The target is a thioesterase-like protein from Shewanellaceae.

Target sequence: MANSNKCGTQKNSDKQENIDKLLSELQQTWYRTIPVSGFMKIMPVAYSDKEFRVTAPLEPNINLHQTMFAGSIYTLMTLTGWGMVWLQQSLADLQGDIVLVDAKVRYLAPIETAPVAKVSWPDTDMSVLSKGRRLKVKLEVKLYCGDSCCATFEGLYISKPKVSTPG

Starting nanobody (both chains are numbered sequentially): QVQLQESGGGVVGPGGSLRLACAFSGRDFSDYAMAWFRQTPGEERDFVAAITPFPGIPSYGDFVEGRFTITRDNAKNTVNLQMNFLKPEDTADYYCAAGYLVPRPEAFYYWGQGTQVTVSS

The predicted pose of the binder on its target:
Amino acid sequence: MANSNKCGTQKNSDKQENIDKLLSELQQTWYRTIPVSGFMKIMPVAYSDKEFRVTAPLEPNINLHQTMFAGSIYTLMTLTGWGMVWLQQSLADLQGDIVLVDAKVRYLAPIETAPVAKVSWPDTDMSVLSKGRRLKVKLEVKLYCGDSCCATFEGLYISKPKVSTPG
Amino acid sequence: QVQLQESGGGVVGPGGSLRLACAFSGRDFSDYAMAWFRQTPGEERDFVAAITPFPGIPSYGDFVEGRFTITRDNAKNTVNLQMNFLKPEDTADYYCAAGYLVPRPEAFYYWGQGTQVTVSS
């Protein structure tokens, strides 16, 4: 019998598949509930090591200068931050209604190819949601064209817990 | 268990057309991104085309240059690749894949057996 032991990276593969499934669910949530995100073709790329990456192609987001429209830049970074909060809630098996309540954007250079937005999670205590309290987190999103940072975004997000309502 | 079965490969002359199909079974097709990849002996797999589960947004590898069209039919659990204006460099094994993200091959967890496309004069 030639079956006793299997060389295993099985646990890593299963964990990555679950993450990829969550990223797909996030994209479907964006497109279903925020139709402009589908027109812009905003796509999650990866999540690992508490860093989330999102991209969008230039073509549907182009301006008269053949660079990315500033409103698309802002939307891409806004949704990247929103998506990070959503991911952290999902990974913790928690729910909350996420809103952006304040934001600051800086446009540093023109975007001439599909950029990548990146955000890192600051290890905020997620358990406040299970205790019926608001999650409040400030996120910094940076938008890259290759290795150059082309825009920055700082957003204050609040997630309101989905405490069950009395029937 | 997800199963994928490709069909439609064959031999065609330069400038010709082929339509590849992939039948999906085992789970809810509407949950999956679907893709086509191709591979020639001794090379890495090349991304050809992918389509998201909803609302079915296609994407293509750069070498496609508008010649191929990916579509999905959620009622029939199939994904298709219409290949037009075929070139000898399109000769490869074509694989159907199912997964969650596009266009990253590591996010495609289920793979078919492949179907050979040969473009020769």

All structures and binding changes here are computed, reflecting how a model judges each variant's interface, and none is measured.

The first step models Y100G+Y110L, and it appears to impair binding severely. In the starting nanobody, our working design, CDR3 residue Y100 lies along a target helix, against E17, D20, K21 and S24. Both it and the binder's Y110 hydrogen-bond to E17. Glycine removes the broad ring and leucine has no hydroxyl to offer, so either swap could explain why the model finds no reliable placement.

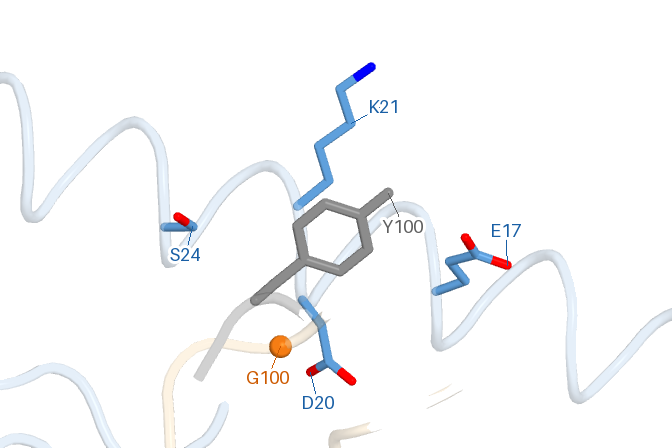
Y100G laid onto the earlier pose beside target E17, D20, K21 and S24, with the old side chain gray, the new one orange and target residues blue. The close-ups each come from a single predicted structure, whose polar contacts are dashed; the description keeps to bonds found in a majority of the models.

The D31Y+R104S variant falls far below the working design in predicted binding. The binder's D31, in CDR1, only grazes target S24. Its R104, in CDR3, makes a salt bridge to target D20 and a hydrogen bond to the backbone of V45. Serine has neither the charge nor the reach for this, making it the likelier cause, though the variant's position is too uncertain to tell.

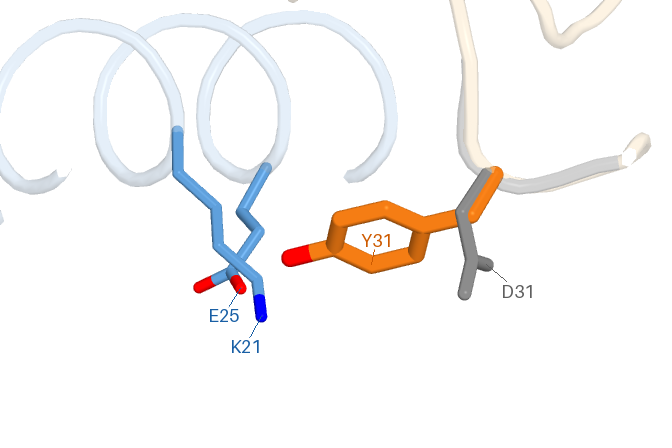
D31Y laid onto the earlier pose, near target K21 and E25.

With F54L+Y100I, the binder is likely much looser. F54, in CDR2, only brushes target Q28, Y31 and R32, so the more substantial contacts at stake belong to Y100. Isoleucine is hydrophobic, but its short, branched shape may not cover the helix as a flat ring does. No dependable pose emerges.

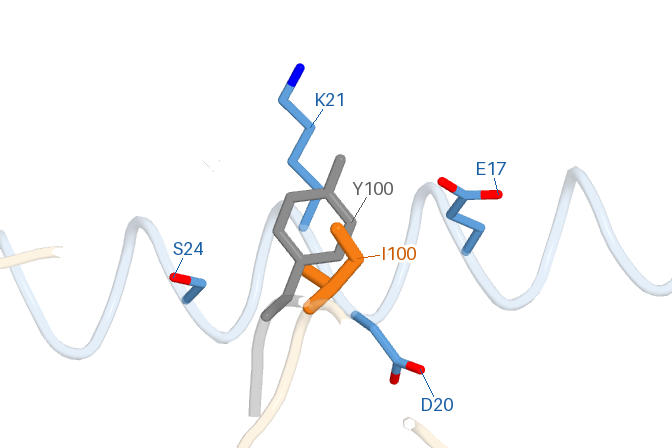
Y100I with target E17, D20, K21 and S24.

Given D31I+Y100A, the model expects greatly diminished binding and cannot settle on an arrangement. The binder's position 31 has little contact to lose, whereas alanine cuts Y100 back to a methyl group. Suspicion again falls on the missing ring, although it has not been removed on its own.

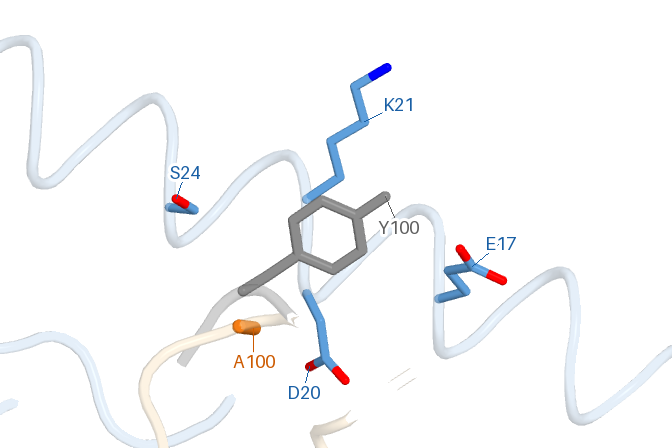
Y100A laid onto the earlier pose, facing target E17, D20, K21 and S24.

The Y100P+A107D variant is predicted to associate far less readily than the working design. Proline removes the ring and constrains the CDR3 backbone. The binder's A107 sits at the edge of contact with target D20, so aspartate there could bring like charges together. Both are plausible problems, and without a trustworthy pose we cannot separate them.

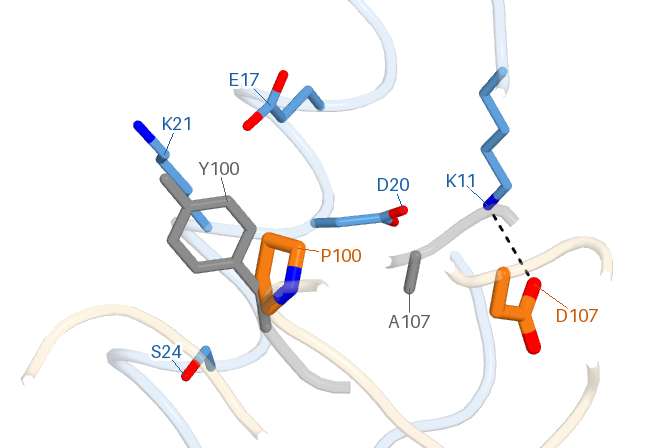
Y100P+A107D with target K11, E17, D20, K21 and S24.

With F54I+F108Y in place, modeled binding is weaker, and the binder's placement becomes uncertain. F54 has only a light hold on the target, and CDR3 residue F108 has no consistent contact at all. The contacts do not explain this result, though an effect on loop shape is possible.

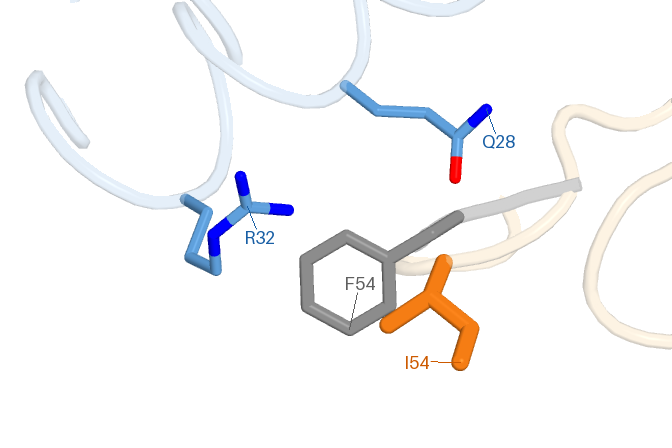
F54I near target Q28 and R32.

The next step models F54V+Y100F, which appears to leave binding about unchanged. The binder's V54 just grazes target Q28. F100 loses the hydrogen bond to target E17 but still lies against E17, D20, K21 and S24. This suggests that the ring matters more than its hydroxyl: even charged residues have hydrocarbon stems on which a ring can rest. A tie does not replace the working design, so neither swap is kept.

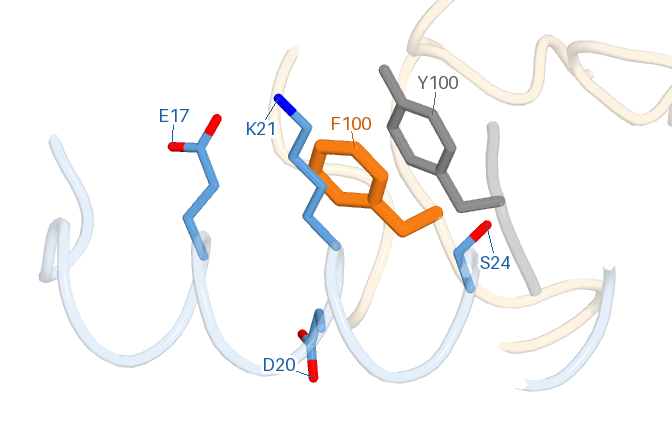
Y100F alongside target E17, D20, K21 and S24.

The A107M+Y109R variant badly underperforms the working design in the prediction and has no reliable pose. The binder's Y109, in CDR3, rests against target E17 and D20, and hydrogen-bonds to D20 and to the backbone of Q16 and E17. Arginine might seem a good match for this acidic patch, but charge probably cannot replace such a specific fit. Methionine also adds bulk at binder position 107, near target D20, and may contribute.

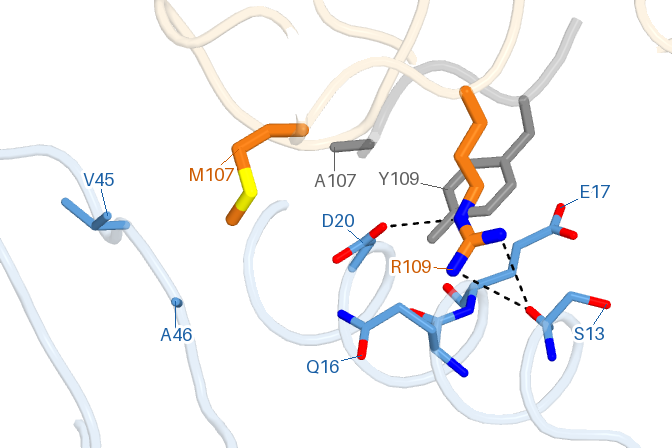
A107M+Y109R with target S13, Q16, E17, D20, V45 and A46.

With I57F+A107F, binding is likely on par with the working design. In CDR2, I57 hardly reaches target Y31, while F57 settles against Y31 and G38, and the binder's F54 also gains contact with Y31. F107 only skims target D20 and V45, and the salt bridge from binder R104 to D20 disappears. A gain in CDR2 may be offsetting a loss in CDR3. Neither swap is carried forward.

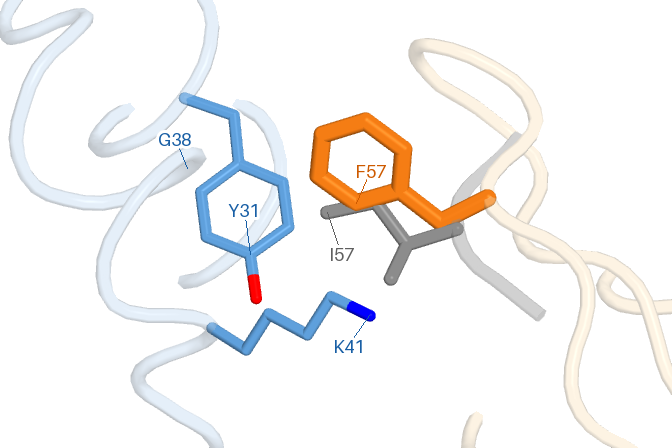
I57F near target Y31, G38 and K41.

Given Y100D+Y109R, expected binding drops sharply, and the model cannot place the binder with confidence. Two tyrosines that lie against the target helix go at once. Aspartate at binder position 100 would also put a negative charge beside target E17 and D20, which plausibly compounds the loss of the rings.

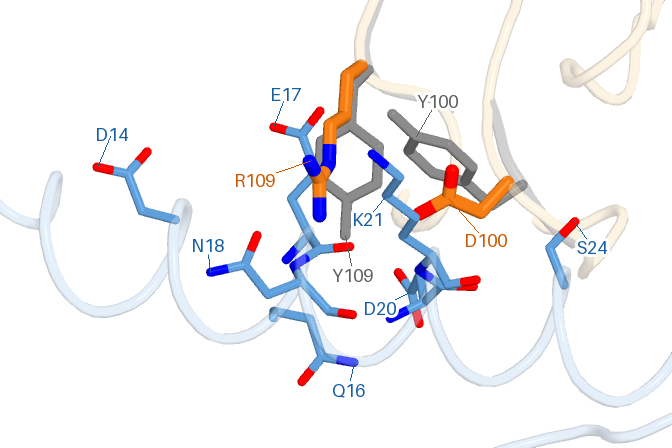
Y100D+Y109R laid onto the earlier pose, with target D14, Q16, E17, N18, D20, K21 and S24.

The I57W+L101V variant is predicted to associate more readily than the working design. Where isoleucine only brushed target Y31, the binder's W57 lies against Y31 and K41, and its broad ring suits both an aromatic neighbor and a lysine stem. In CDR3, V101 keeps leucine's contacts with target D20 and L23 and adds V45, so the shorter side chain seems to fit well between helix and strand. Either swap or both may be responsible. The pair becomes part of the working design.

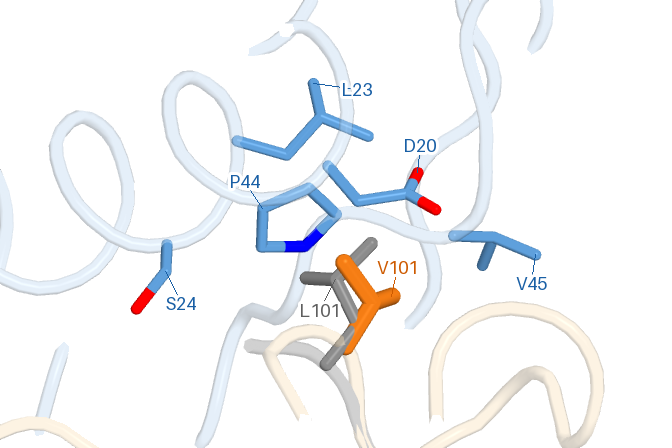
L101V among target D20, L23, S24, P44 and V45.

With Y100W+Y109G in place, predicted binding is far weaker than for the updated working design, and no convincing pose remains. Glycine strips away the side chain that Y109 sets against target E17 and D20. That loss could be enough by itself, so we cannot say whether binder position 100 has room for tryptophan.

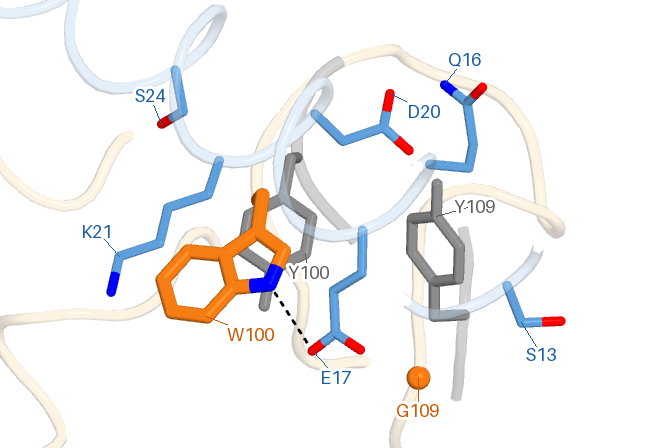
Y100W+Y109G with target S13, Q16, E17, D20, K21 and S24.

Modeled next is Y100N+E106R, which appears to harm binding greatly. Asparagine can make hydrogen bonds but cannot cover the target helix as Y100 does. The binder's E106, in CDR3, has only marginal contact with target D20, and reversing its charge, however attractive on paper, does not rescue the variant. With the placement unresolved, its own effect stays unknown.

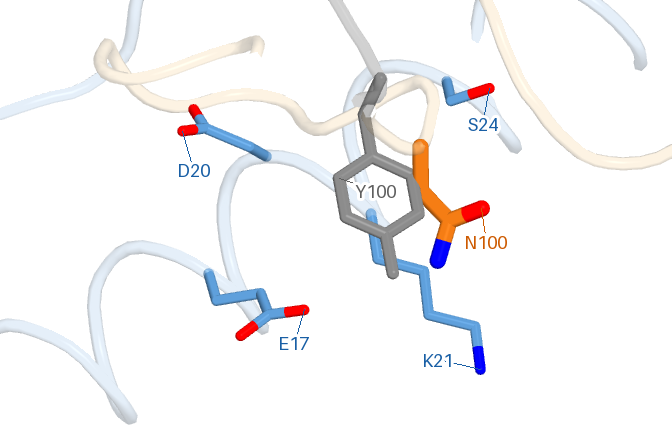
Y100N laid onto the earlier pose, beside target E17, D20, K21 and S24.

The T52N+P55E variant roughly parallels the working design in predicted binding. In CDR2, T52 grazes target M43 and P55 rests against Y31, but neither replacement keeps a consistent contact. The binder's Y100 also loses touch with target S24. These contacts seem dispensable here, and the swaps are not kept.

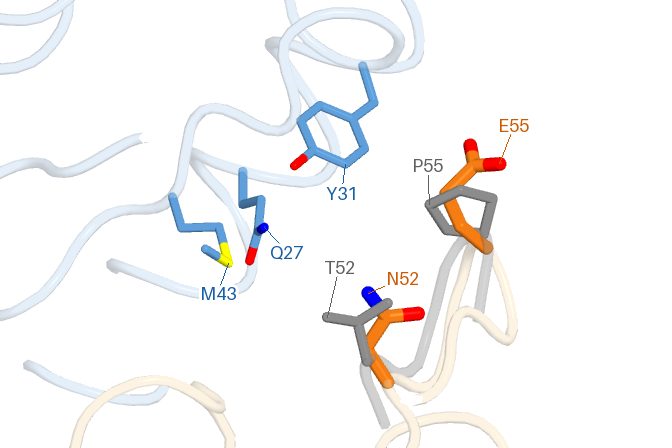
T52N+P55E near target Q27, Y31 and M43.

With P58T+P103V, the binder is likely tighter. Its position 58, in CDR2, has no stable target contact before or after. In CDR3, P103 lies against target V45, while V103 reaches both M43 and V45, a hydrophobic stretch of strand well suited to valine. The binder's Y110 also comes to rest against target E17. The contacts point toward position 103, but replacing either proline could alter a loop's shape, so the credit stays with the pair. Both swaps join the working design.

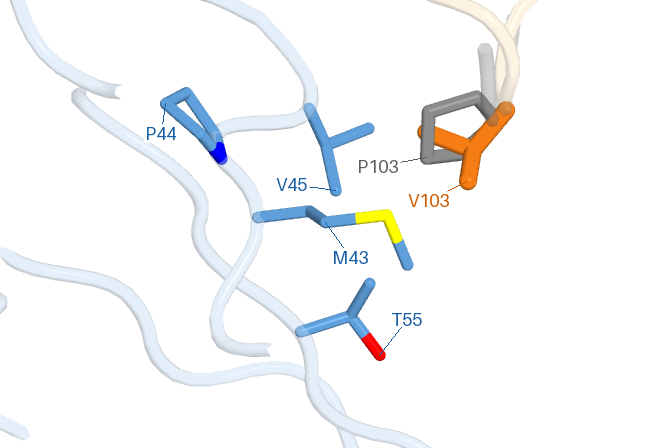
P103V with target M43, P44, V45 and T55.

Given P53L+F54L, the model expects diminished binding. In the working design, CDR2 residue P53 just brushes target Q28, and F54 now lies against Y31 and R32. L53 only skims target S24 and Q28, while L54 keeps Y31 and trades R32 for Q27. The binder also loses the contacts of P55 with target Y31 and of A107 with D20. Losing the ring or the proline's rigidity may shift how the loop sits, and the swaps are dropped.

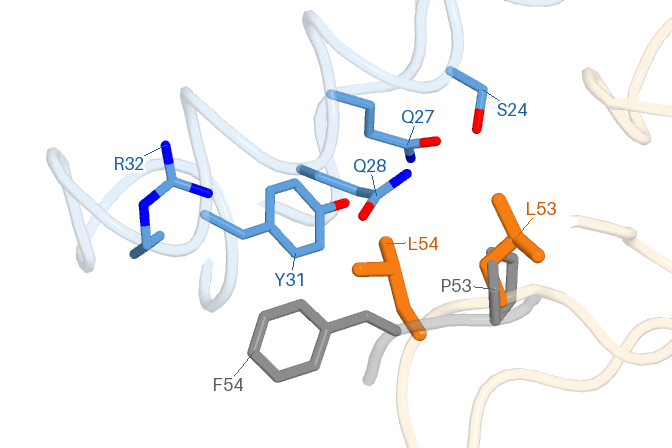
P53L+F54L with target S24, Q27, Q28, Y31 and R32.

The best design overall carries I57W+P58T+L101V+P103V. It is predicted to bind far better than the starting nanobody, with moderate confidence in the modeled interface.

Final sequence: QVQLQESGGGVVGPGGSLRLACAFSGRDFSDYAMAWFRQTPGEERDFVAAITPFPGWTSYGDFVEGRFTITRDNAKNTVNLQMNFLKPEDTADYYCAAGYVVVRPEAFYYWGQGTQVTVSS

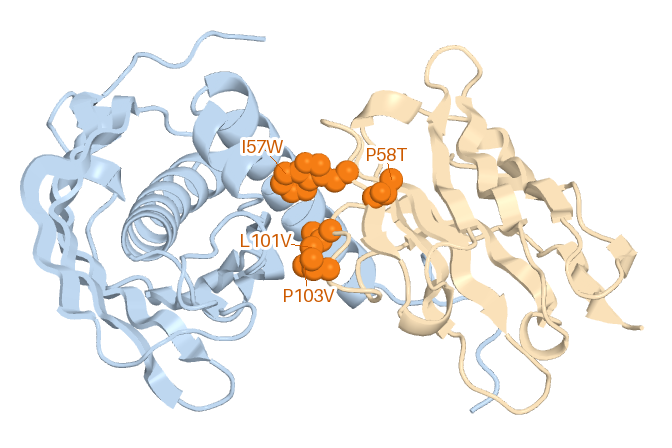
The whole final complex, with the target pale blue, the binder pale orange and the side chains that differ from the start as orange spheres.

On this target, the predictions favor a CDR3 that covers the helix around E17 and D20 with aromatic rings. Binder position 100 suits tyrosine or phenylalanine, and 109 suits tyrosine, which combines surface contact with hydrogen bonds. Y110 adds a hydrogen bond to target E17, and R104 links target D20 to the backbone of V45. Beside these, the favored design has compact hydrophobic side chains: V101 against target L23 and V45, and V103 against M43 and V45.

In CDR2, the predictions favor a large aromatic at 57, where tryptophan meets target Y31, G38 and K41, supported by the binder's F54 against Y31 and R32. Binder positions 52 and 55 seem more forgiving, and T58 has no evident contact role.

The changes to avoid, as modeled, are non-aromatic residues at binder position 100, arginine or glycine at 109, and probably a short side chain at 104 or leucines at both 53 and 54. Because every swap comes paired with another, these preferences are inferences, best supported at position 100, where the pattern repeats with many different partners.